A threonine just past a glycine-rich loop marks the binding site on our target, PTS galactitol transporter subunit IIB from the Terrabacteria group. It offers our helical, 71-residue minibinder both a hydroxyl for hydrogen bonding and a methyl group for packing.

Target sequence: MKTIVVACGGGVATSQTCAVKLADLLEKNGISPSEFRIEAININSMPQYEKVADIYVSICGEGEKEFDLPTFNGVPFITGMGAEEELQKILEEFRK

Starting binder: SNGKLFEAMAYMVVKAFDDYLDNGKSKEEIKEEFKEEAEKKGVDMKDFKEFLKEAAKNSDEEVFKEFAEFF

All structures and outcomes here are computed predictions, untested by experiment. Each step makes mutations in the baseline, the best binder so far.

## Step 1: Y11→I, F64→Y

Q: Binder Y11 rests on target G61, and binder F64 on target I78 and T79. Could Y11→I with F64→Y weaken the interaction?

A: Yes, it is predicted to, so the baseline stays. No reliable pose emerges, and neither mutation can be singled out.

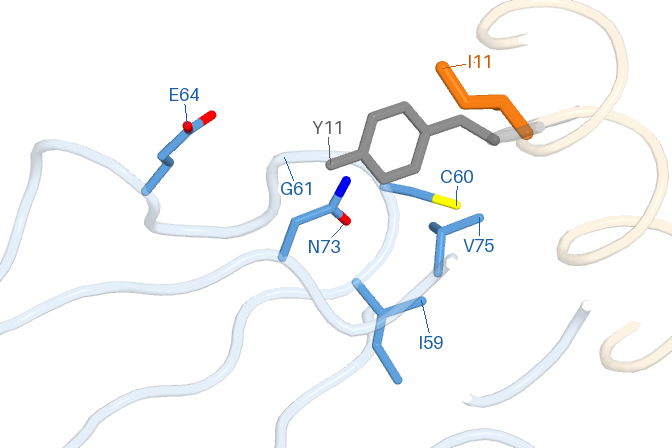
Y11→I near target C60, G61 and V75, with the old side chain gray, the new one orange and target residues blue. Only one of the repeated predictions is pictured each time, with dashes for its possible hydrogen bonds; some don't hold up in repeat predictions, and the text doesn't count them.

## Step 2: M45→L, D60→G

Q: Binder M45, in helix 3, has no steady target contact, while loop residue D60 forms a salt bridge with target K21. Should we expect M45→L with D60→G to improve the binder?

A: Yes, improvement is expected, and both carry forward. Neither new residue holds the target, but binder S59 gains a backbone hydrogen bond to target K21. Glycine may let the loop settle, though leucine could also contribute.

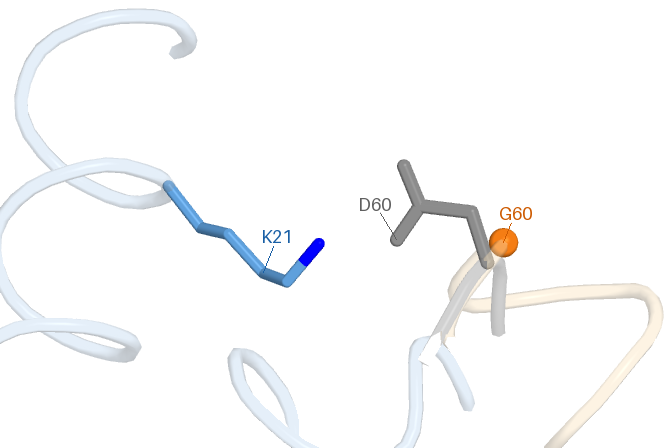
D60→G beside target K21.

## Step 3: A10→W, V14→L

Q: In binder helix 1, A10 grazes target V75, and V14 lies against target V75 and I78. True or false: A10→W with V14→L strengthens binding.

A: False; predicted binding weakens, and both are dropped. W10 reaches target T79 and M81, while L14 trades target I78 for T14. The added bulk may shift the helix.

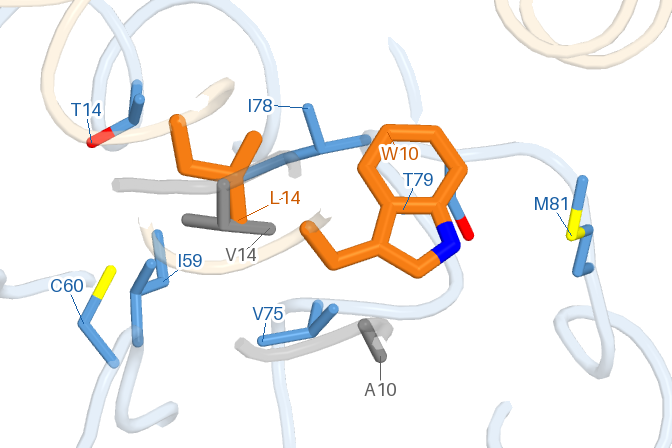
A10→W and V14→L among target T14, V75, I78, T79 and M81.

## Step 4: N23→Y, N58→A

Q: Binder N23 currently lacks a steady partner, and N58 touches target G80 and M81. Could N23→Y with N58→A weaken the interaction?

A: Unlikely; it is predicted to strengthen, so both stay. Y23 hydrogen-bonds to the backbone of target G9 and covers G10, while A58 retains target G80. Glycines leave backbone exposed, which may suit tyrosine's flat ring, though neither mutation is tested alone.

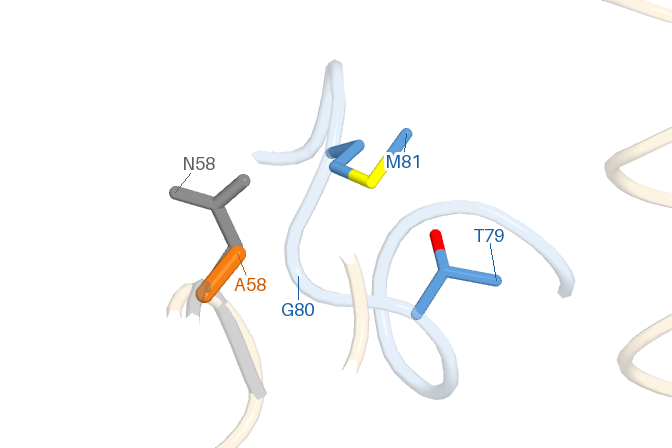
N58→A near target T79, G80 and M81.

## Step 5: S59→N, F64→N

Q: Binder S59 meets target K21 and T79, and binder F64 leans on target I78. If we introduce S59→N and F64→N, should the binder improve?

A: No, expect a steep decline, with no dependable pose. Both are discarded. Polar amides may be poor substitutes for the packing at target I78 and T79.

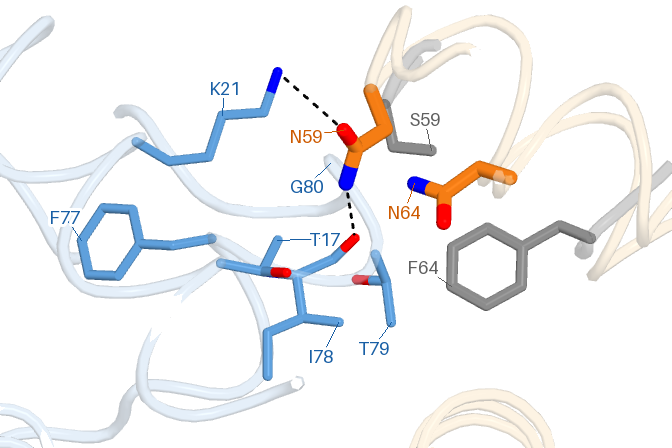
S59→N and F64→N near target K21, I78 and T79.

## Step 6: D18→M

Q: Binder D18, in helix 1, touches and hydrogen-bonds to target T14. True or false: D18→M strengthens binding.

A: True, predicted binding improves, and M18 joins the baseline, lying against target G10. Binder D22 already hydrogen-bonds to target T14, so a nonpolar chain may serve better than a second nearby negative charge.

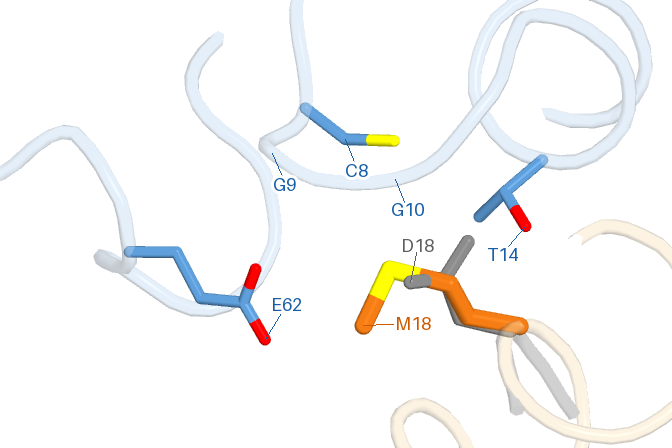
D18→M among target C8, G10, T14 and E62.

## Step 7: K4→R

Q: Binder K4, early in helix 1, makes no lasting target contact. Could K4→R weaken the interaction?

A: Unlikely; predicted binding stays similar, and K4 remains. Arginine keeps the charge and likewise finds no partner.

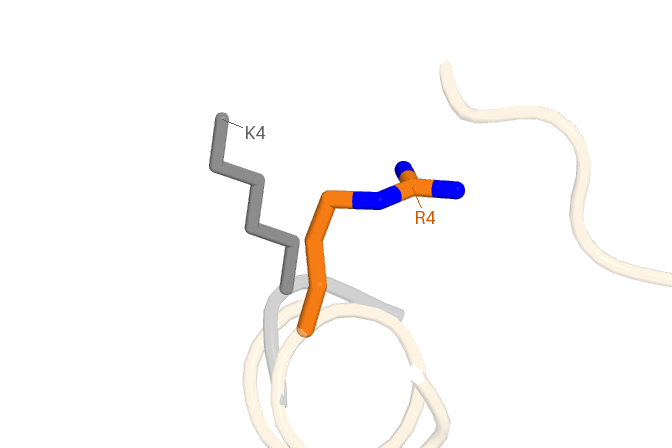
K4→R, with no target residue close enough to draw.

## Step 8: D22→S, F51→M

Q: Binder D22 hydrogen-bonds to the backbone of target G11, A13 and T14, and to that threonine's hydroxyl. Binder F51 touches target M81. Should we expect D22→S with F51→M to help?

A: No, expect a large decline, so neither is kept. The binder has no trustworthy pose. A carboxylate suits the exposed amides at a helix's start, and serine probably cannot replace that network, though losing F51 may also matter.

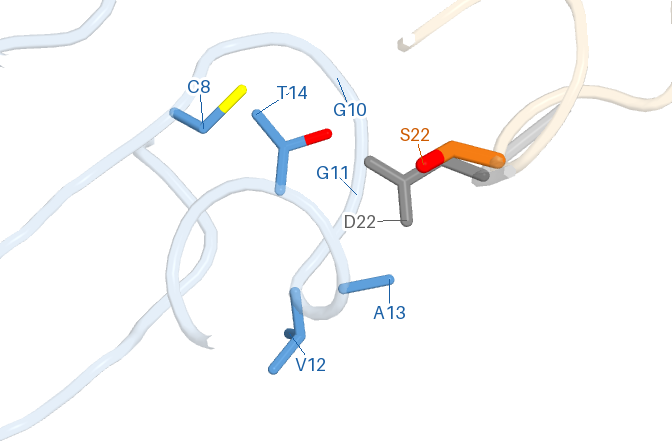
D22→S beside target G11, V12, A13 and T14.

## Step 9: F64→L

Q: Binder F64, in helix 4, sits against target I78. True or false: F64→L strengthens binding.

A: False; modelled binding gets weaker, and F64 stays. Leucine makes no steady target contact, suggesting that this position needs reach as well as hydrophobicity.

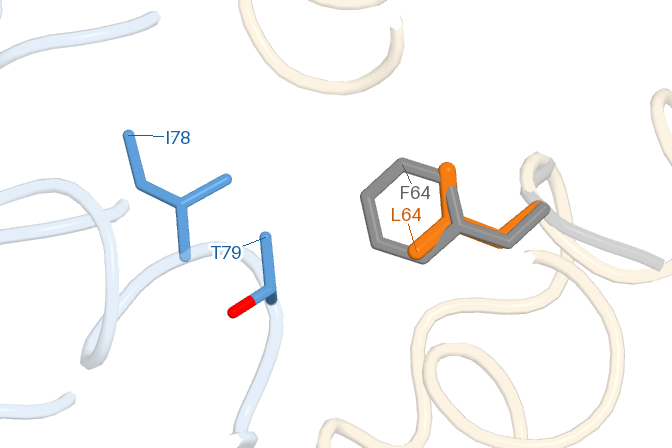
F64→L near target I78 and T79.

## Step 10: A10→K, A55→T, A58→Y

Q: Binder A10 brushes target V75 and T79, A55 brushes target T79 and M81, and A58 rests on target G80. Could A10→K, A55→T and A58→Y together weaken the interaction?

A: Yes, weakening is predicted, and all are dropped. K10 only skims the surface, T55 meets target T79, and Y58 covers target G80 and M81. Binder F64 loses target I78, so the larger residues may displace useful packing.

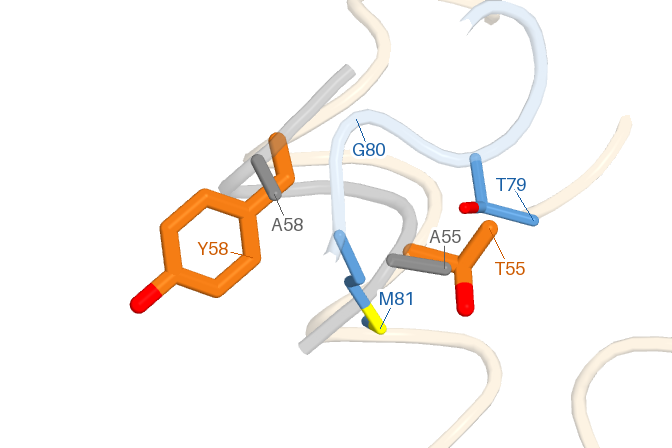
A55→T and A58→Y near target T79, G80 and M81.

## Step 11: Y11→R

Q: Binder Y11 now lies against target C60. If we introduce Y11→R, should the binder improve?

A: No, expect no meaningful change; Y11 remains. Arginine brushes target I59 through E62, N73 and V75, and these light touches may offset the lost ring.

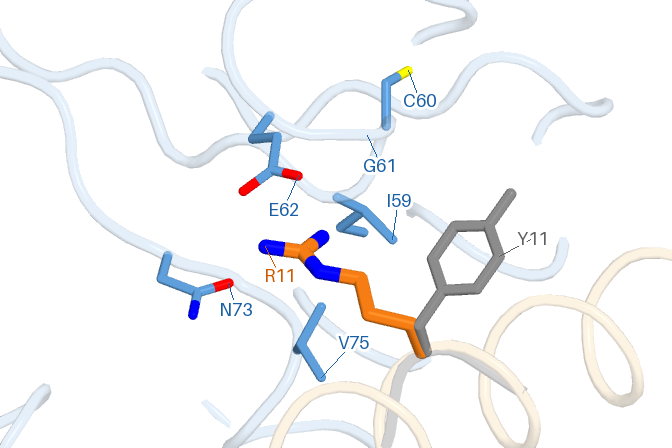
Y11→R near target I59, C60, E62 and V75.

## Step 12: N2→S, K15→R, E61→L

Q: Binder N2 has no steady partner, K15 grazes target C60, and loop residue E61 forms a salt bridge with target K21. True or false: combining N2→S, K15→R and E61→L strengthens binding.

A: True, computed binding improves, and all three carry forward. R15 presses on target C60 and forms a salt bridge with target E62, L61 meets target T17, and S2 stays unengaged. Binder M18 also gains target I59 and C60. The new packing and charge pair plausibly outweigh the lost bridge, but individual shares are unknown.

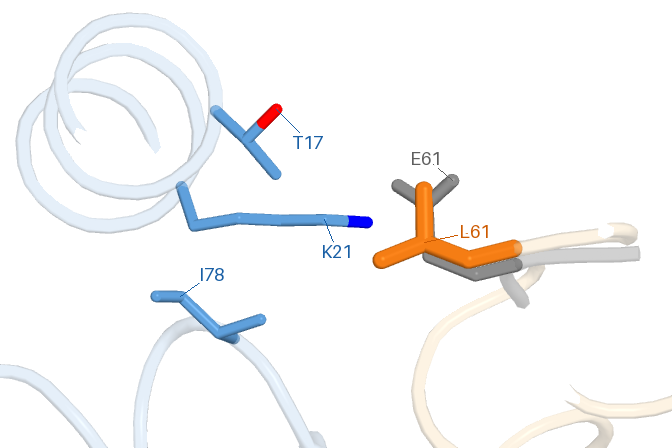
E61→L among target T17, K21 and I78.

## Step 13: F17→N

Q: Binder F17, in helix 1, covers target T14 and T17. Could F17→N weaken the interaction?

A: Yes, a sharp weakening is predicted, so F17 stays. N17 hydrogen-bonds to target T14 but loses the packing, and binder R15 loses its salt bridge. One hydrogen bond apparently cannot replace a ring's surface.

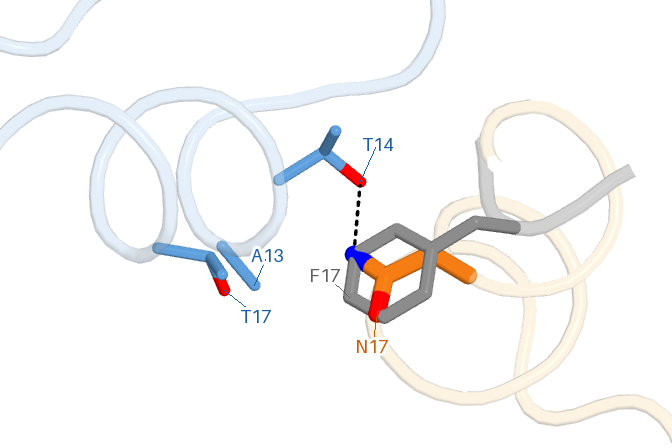
F17→N beside target A13, T14 and T17.

## Step 14: V13→A

Q: Binder V13, in helix 1, only just reaches target T79. Should we expect V13→A to improve the binder?

A: Yes, improvement is expected, and it enters the baseline. The alanine has no steady target contact, but binder E54 gains target M81 and binder L61 gains target I78. A smaller side chain may let these residues settle closer.

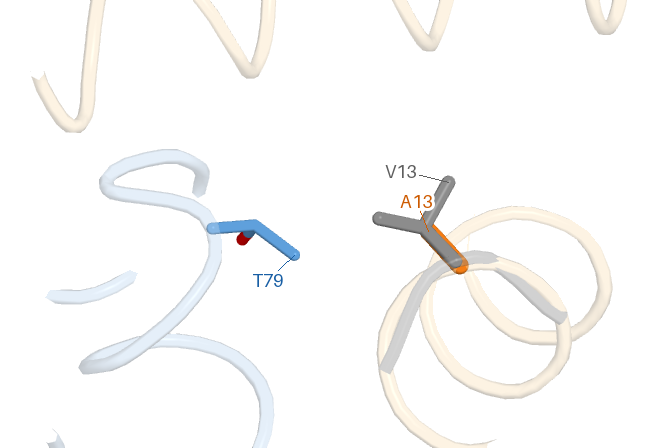
V13→A near target T79.

## Step 15: S59→K

Q: Binder S59, ending helix 3, touches target T79 and hydrogen-bonds through its backbone to target K21. True or false: S59→K strengthens binding.

A: False; predicted binding gets much weaker, and S59 stays. The backbone bond survives, but contact with target T79 goes, and binder A58 loses target G80. As with asparagine in step 5, the side chain may be too large.

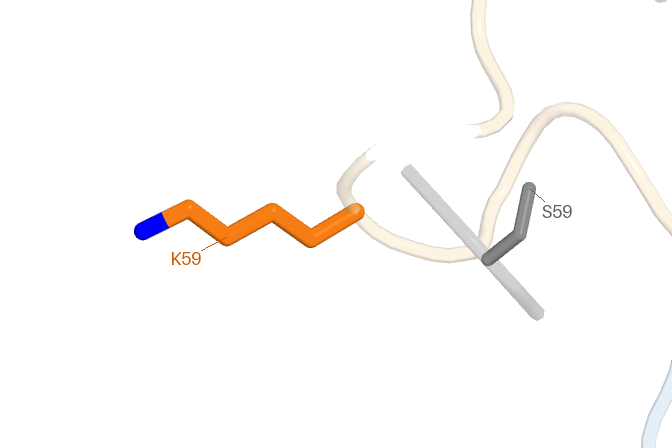
S59→K, with the old binder overlaid on the new pose and no target residue close enough to draw.

## Step 16: F17→H

Q: Binder F17 still lies across target T14 and T17. Could F17→H weaken the interaction?

A: Unlikely; it is expected to stay similar, and the baseline is unchanged. Histidine both hydrogen-bonds to target T14 and rests against it. The contrast with asparagine suggests that ring packing is what matters.

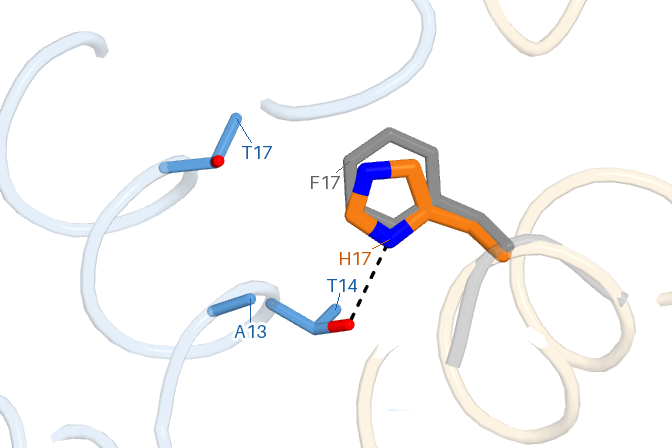
F17→H beside target A13, T14 and T17.

## Step 17: E7→R

Q: Binder E7, in helix 1, has no stable target contact. If we introduce E7→R, should the binder improve?

A: No, expect a decline, so E7 stays. Arginine finds no partner either, and the contacts do not explain the result.

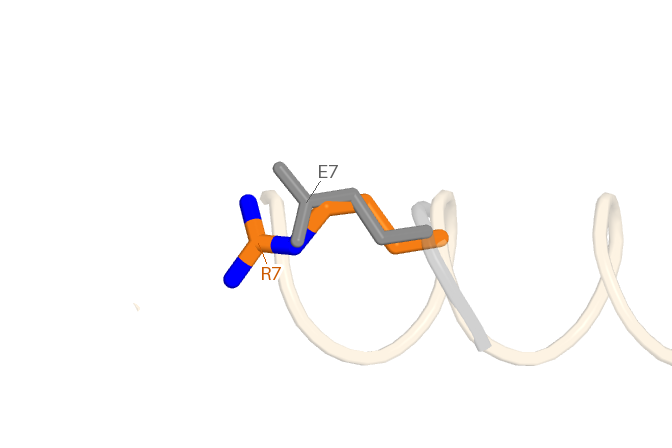
E7→R, with no target residue near enough to show.

## What this target wants

The best design is the baseline from step 14, predicted to be far better than the start. It carries N2→S, V13→A, K15→R, D18→M, N23→Y, M45→L, N58→A, D60→G and E61→L.

Final binder: SSGKLFEAMAYMAVRAFMDYLDYGKSKEEIKEEFKEEAEKKGVDLKDFKEFLKEAAKASGLEVFKEFAEFF

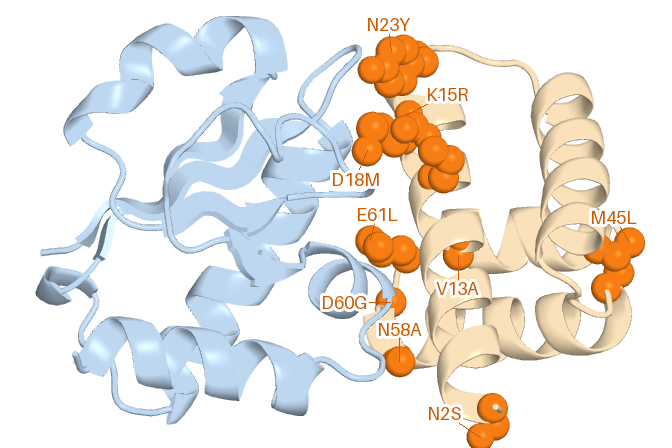
The final complex, with the target pale blue, the binder pale orange and side chains that differ from the start as orange spheres.

Around the target's glycine-rich loop and T14, the predictions favor a hydrogen-bonding aspartate at binder position 22, flanked by packing groups: a ring at 17, methionine at 18 and probably tyrosine at 23. Binder R15 adds a charge partner for target E62.

Along target V75 to M81, they favor nonpolar contacts from binder V14, F51, L61 and F64, with small residues at binder positions 13, 59 and perhaps 58. They disfavor giving up the rings at binder positions 17 and 64 or enlarging S59. Less certainly, because those mutations come in groups, they argue against replacing binder D22 or crowding target T79 and M81, even when the extra bulk makes new contacts.